Designing a minibinder against a DUF721 protein

The surface we are looking at was a mostly helical patch, oily along its middle and charged at its edges, on a DUF721 domain-containing protein from Thermotogaceae.

Here is the target: MKKINEIFDMLSFKDPLFKELKLRSFFQYELSSFLGEALARHCKFLQFKEGVLYLECDDPIWLTEANFMKRKIKDKINELFHQQMVKDIVLRRCKL

And here is the starting binder, a helical protein of 84 residues: SSAAREARRMRRAVRAFSRNLYRALEESGEGEDPDAERLLRNMIRELARMRPSYRRMRRFLETMARQDDPRARRVGRRALAELN

Modelled complex:
């Protein structure tokens, strides 16, 4: 018997709402683990809209580091989902 | 208003899905698995934030009701029965 989470993975290929839900859940709850401890501590998921992933960074140094890495991050996310889901990553500085 | 009725129908559909999803988790014996429970909770929370249309929710549940996996099928069928 498949675990309940595996059922939702399969459904993401069959229904657009499941696909969107899986991607949003990944950004909201799993992106931190994916980014790694150091980057995740300073850069957080803000929103995903029209193929653009928005991250908010709390420090100019980490904003620079994330900008340097963002193509690699985008490519790894798209590889994980086997589709070109993310077109671009935009980084914002936290409000002071 | 028409928007308010649509919002109520959408929330009703999300609750029907949620209720039957947790029911399936308990029936499978996975109810004591904190990872499975957390995954479902996060997914339902995010689904509610998305505010999908009632039509999208219904299609979503119909897709579940047609799955080969009997657990997914039961969740979809039971949730649709609450909405019909």

The binder's F17, L21, L40, M43, L47, M50, F60 and M64 covered the target's I4, F8, L11, L17, F18 and L21. At the edges, binder E46 and R56 formed salt bridges with target R24 and E20. All structures were modeled, and every effect on binding is an estimate that no experiment has tested.

1. When it came to E30D+R49D, predicted binding stayed about where it was. Binder D30 kept the contact with target K3 and added a hydrogen bond to the backbone of target I4, while D49 only grazed target R24. Binder M64 lost target L11, so gains and losses may have canceled. The starting design stayed.

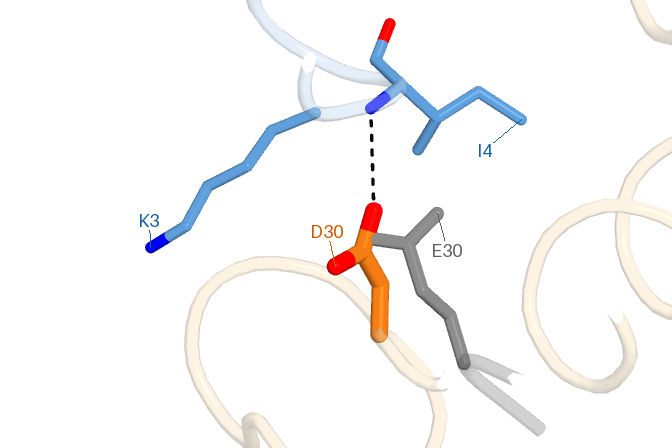
E30D beside target K3 and I4, with the old side chain gray, the new one orange and target residues blue. Each close-up shows one of several predicted models, with close polar atoms joined by dashes; some don't hold up in repeat predictions, and the text doesn't count them.

2. Swapped into the starting design, E46D+D69M impaired predicted binding. The shorter aspartate hydrogen-bonded to target Y29 but gave up glutamate's salt bridge to target R24 and its contacts with target L21 and S25. Binder M69 added target M10, apparently too little to compensate.

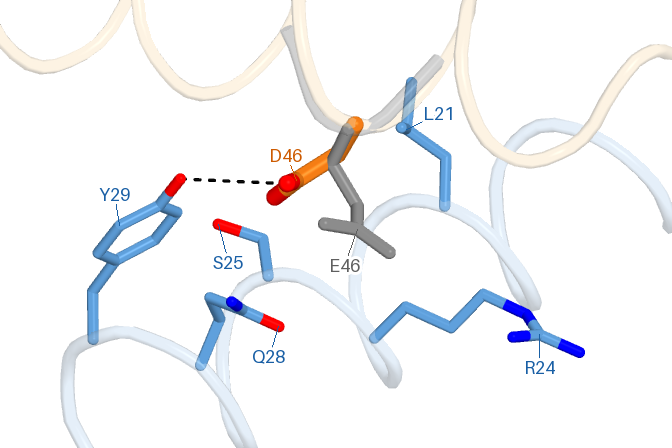
E46D with target L21, R24, S25, Q28 and Y29.

3. Relative to the starting design, E46D+A79V made a poorer binder in the model. Binder position 79 made no lasting target contact with either side chain, while D46 again lost target R24. That points toward aspartate's short reach as the shared problem.

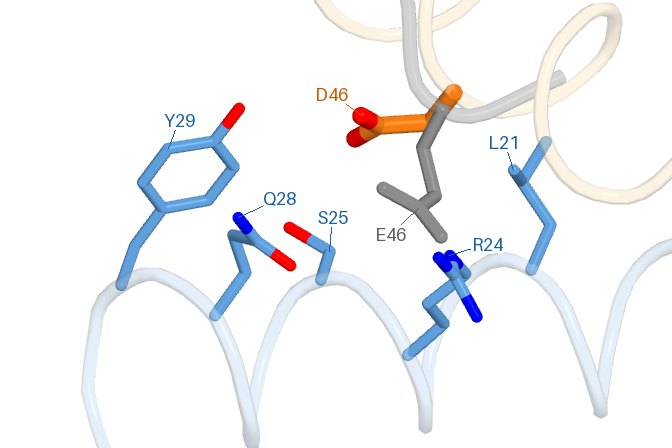
E46D near target L21, R24, S25 and Y29.

4. Given L40F+E46N, the binder was expected to bind much as before. Binder F40 covered target I4 and F8, as leucine had. N46 lost the salt bridge but stayed against target R24 and hydrogen-bonded to target Q28, so the charge seemed dispensable in this setting. Neither substitution was kept.

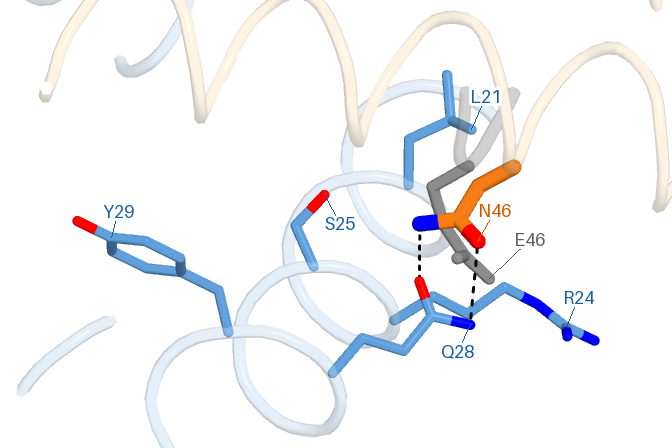
E46N with target R24, Q28 and their neighbors.

5. The effect of E30H+L47F on predicted binding was negative. Binder H30 let go of target K3, a natural partner for an acid. F47 met target L17 and L21, as leucine had, but binder F60 lost target L21, perhaps crowded by the new ring.

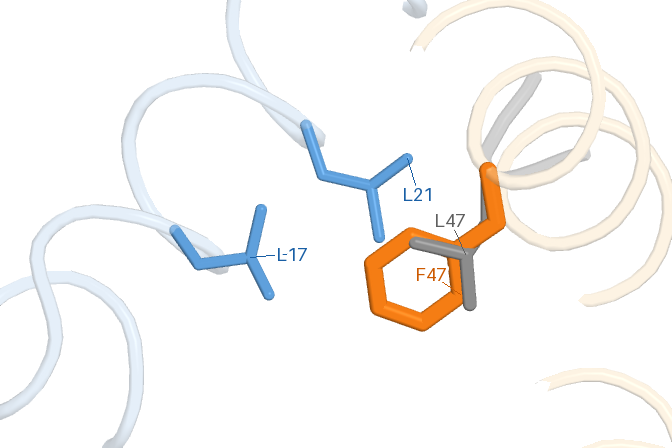
L47F beside target L17 and L21.

6. With E46T+F60E, predicted binding got much worse. The model could no longer place the binder reliably, so there were no new contacts to read. Binder F60 had rested on target L17, F18 and L21, and burying a charge there was plausibly costly, although E46 was gone too.

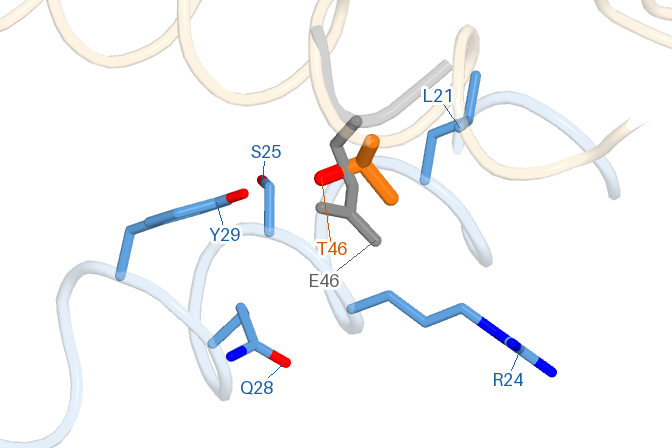
E46T with target L21, R24, S25, Q28 and Y29.

7. Introduced into the starting design, L39V+F60D severely impaired predicted binding. Again the binder's placement was uncertain. Its L39 had only brushed target N5, so suspicion fell on the acid at position 60, facing hydrophobic side chains and the target's own acidic D15.

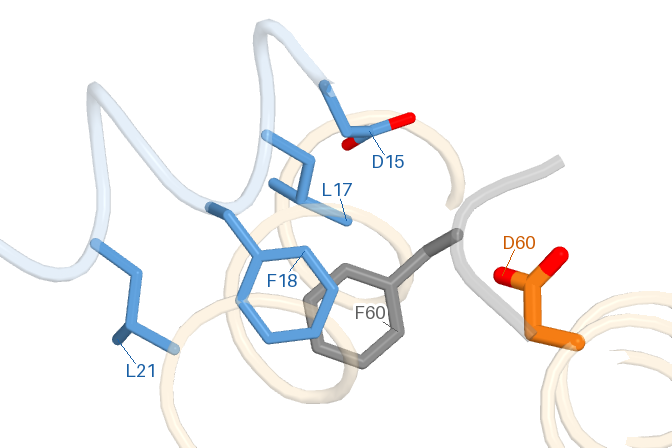
F60D, laid onto the earlier design's pose, with target D15, L17, F18 and L21.

8. Compared with the starting design, N20L+F60Y gave a weaker predicted binder. Binder L20 reached target L11, and Y60 hydrogen-bonded to that residue's backbone while keeping target L17 and F18. But the binder shifted, and its L21 came off target F8. Accommodating the hydroxyl may have cost more than it returned.

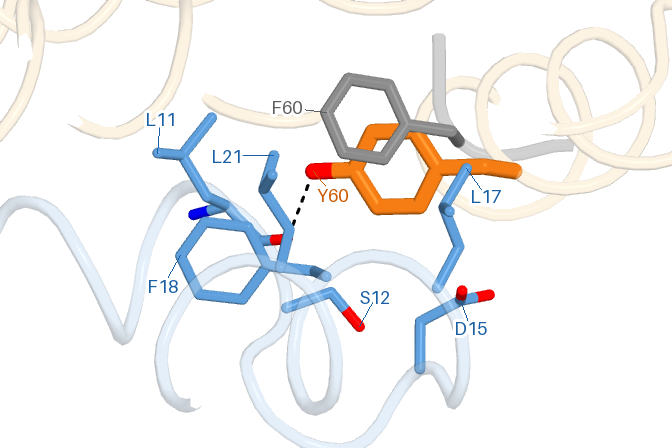
F60Y among target L11, D15, L17, F18 and L21.

9. Given N42F+F60I, the binder was expected to bind better. Binder N42 had touched only target Y29, whereas the phenylalanine spread across target R24, S25, Q28 and Y29. I60 settled against target L11, D15 and F18. The binder shifted, and its R56 traded target E20 for a salt bridge with D15. Broader coverage and a snugger hydrophobic fit could both have helped. This became the best design so far.

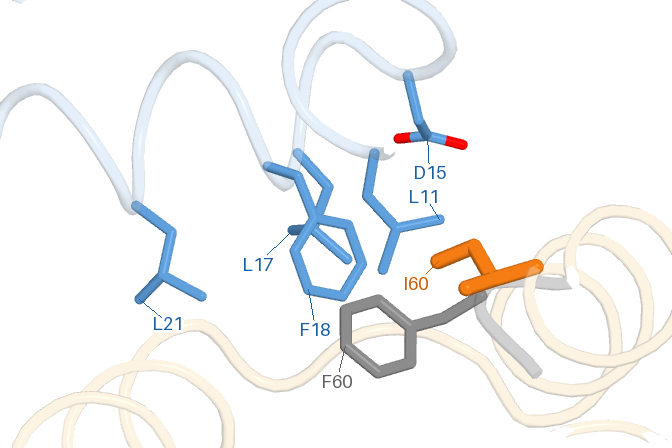
F60I among target L11, D15, L17, F18 and L21.

10. The effect of M50Q+P52H on predicted binding was strongly negative. Binder M50 had lain against target L17, E20 and R24, and P52 against target L17. Neither polar replacement held a contact, and binder E46 lost its bridge to target R24. This edge seemed to need its nonpolar cover.

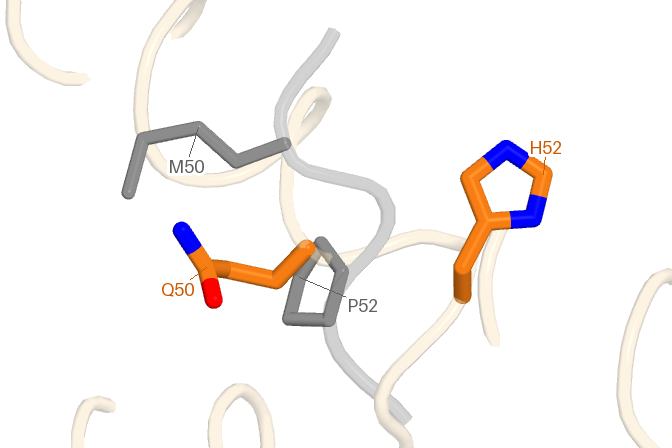
M50Q+P52H, with the old binder laid onto the new pose and no target residue close enough to be drawn.

11. As for L21F+E46R, predicted binding got far worse. Binder F21 touched target I4, I7 and F8, just as leucine had. R46, however, put a positive charge beside target R24 where a salt bridge had been, making repulsion the likelier explanation.

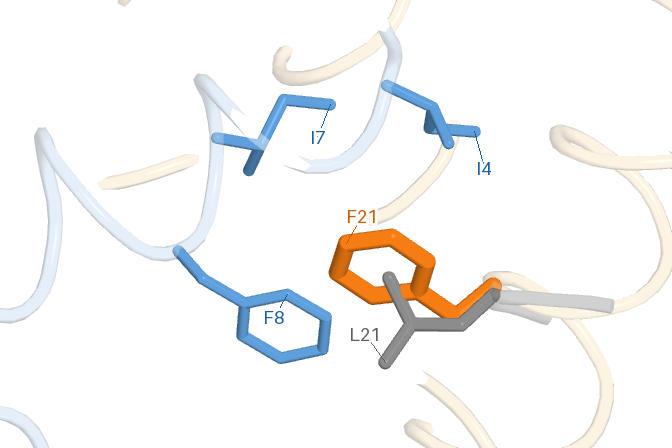
L21F beside target I4, I7 and F8.

12. Swapped into the best design so far, R49D+D69R boosted predicted binding. Binder R49 had sat close to the like charge of target R24, and aspartate turned that into a salt bridge. R69 only skimmed target E6. The bridge probably mattered more, though neither substitution was tested alone. Notice that D49 had not formed it in variant 1, before the binder shifted. Both substitutions were carried forward.

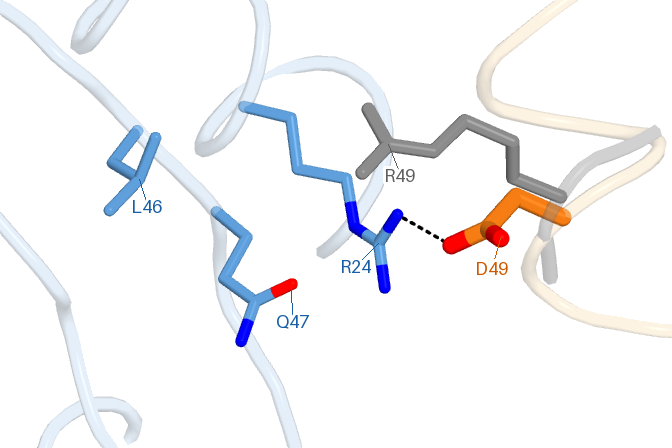
R49D with target R24, L46 and Q47.

13. Relative to this new best design, F42N+I60F made a far poorer binder in the model. The pair undid variant 9. Binder position 42 shrank from a broad contact, by now including target F45, to Y29 alone, and F60 exchanged target L11 and D15 for L17. This supported the earlier pair without separating its members.

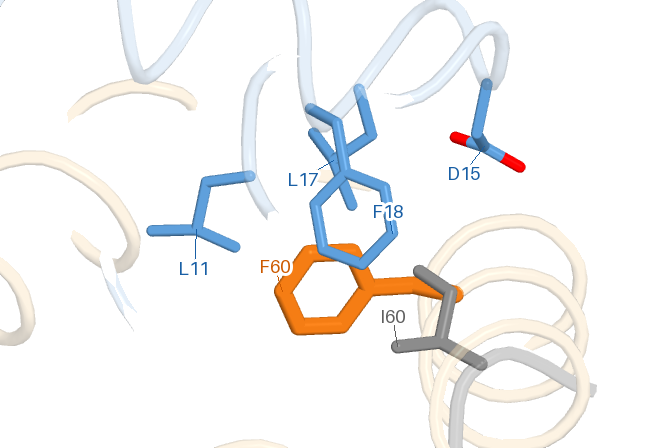
I60F with target L11, D15, L17 and F18.

14. Given F42N+R56T, the binder was expected to bind much worse. Binder N42 again reached only target Y29. T56 lost the salt bridge to target D15, although binder R59 took it over. With I60 still in place, the result suggested that the ring at 42 mattered in its own right.

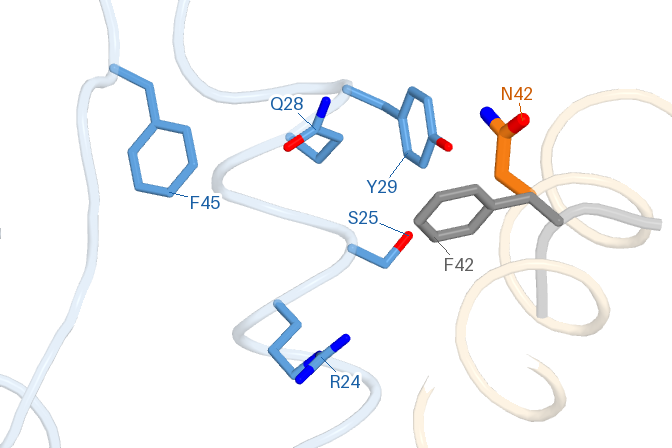
F42N with target R24, S25, Q28, Y29 and F45.

15. The effect of D33S+D35W on predicted binding was negative. Binder S33 dropped the salt bridge to target K2, and bulky W35 merely brushed target I4 and I7. Binder L25 and E30 also lost contacts with target I4, suggesting a looser grip on the target's N-terminal end.

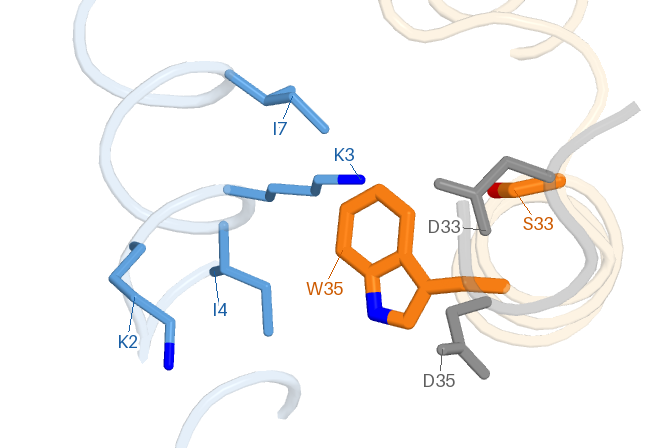
D33S+D35W near target K2, K3, I4 and I7.

16. When it came to E46G+D49E, predicted binding fell sharply. Both of the binder's salt bridges to target R24 disappeared. Glycine had no side chain to offer, and E49, though still acidic, found no stable partner. Geometry appeared to matter along with charge.

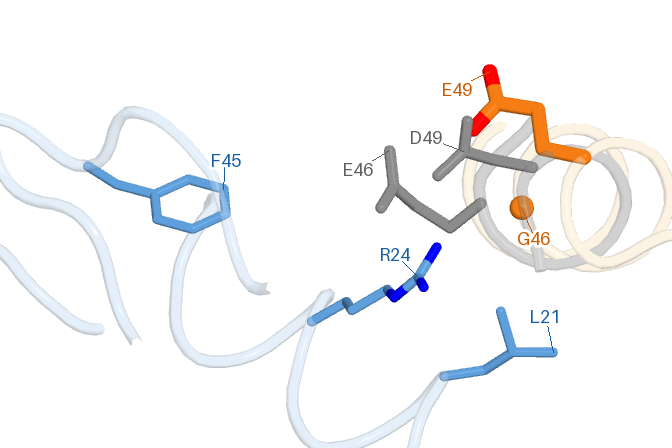
E46G+D49E with target L21, R24 and F45.

17. Placed in the best design so far, L25T+D33T impaired predicted binding. Binder T25 scarcely reached target I4, which leucine had covered, and T33 lost the bridge to target K2. Binder E30 gained a salt bridge to target K3 but lost its hydrogen bonds to the target's backbone, apparently a poor trade.

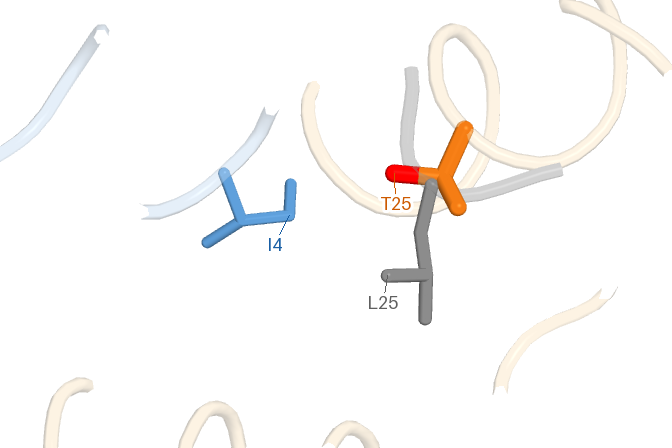
L25T beside target I4.

The best design overall was variant 12, carrying N42F+R49D+F60I+D69R. It had a confidently modeled interface and was predicted to bind far better than the start.

Here is its sequence: SSAAREARRMRRAVRAFSRNLYRALEESGEGEDPDAERLLRFMIRELADMRPSYRRMRRILETMARQDRPRARRVGRRALAELN

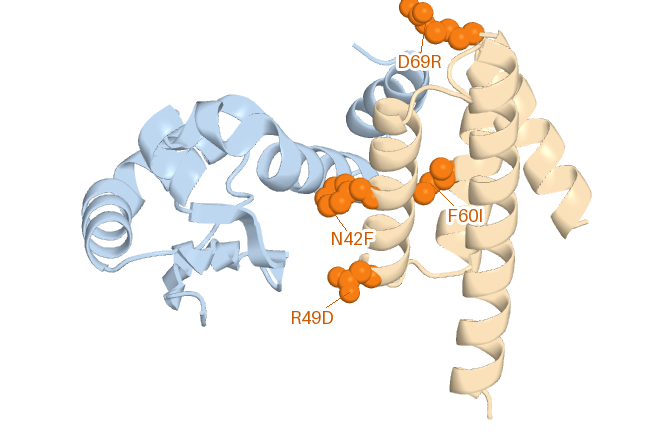
The final complex, with the target pale blue, the binder pale orange and the side chains that differ from the start as orange spheres.

So what did this target want? Because substitutions came in pairs, these preferences are inferences. The predictions favored hydrophobic cover over the target's middle, supplied by binder F17, L21, L40, M43, L47, M50 and P52. They favored isoleucine at binder position 60, against target L11 and F18, and an aromatic ring at 42, across target R24, S25, Q28, Y29 and F45.

At the edges, they favored complementary charges that could reach their partners: binder E46 and D49 for target R24, binder D33 for target K2, and binder R56 for target D15. Binder L25 and E30 helped hold the target's N-terminal end.

The predictions argued against acids or tyrosine at binder position 60, polar replacements at 50 and 52, and positive charge beside target R24. They also disfavored losing D33 or shortening E46, although asparagine at 46 was tolerated in one early variant.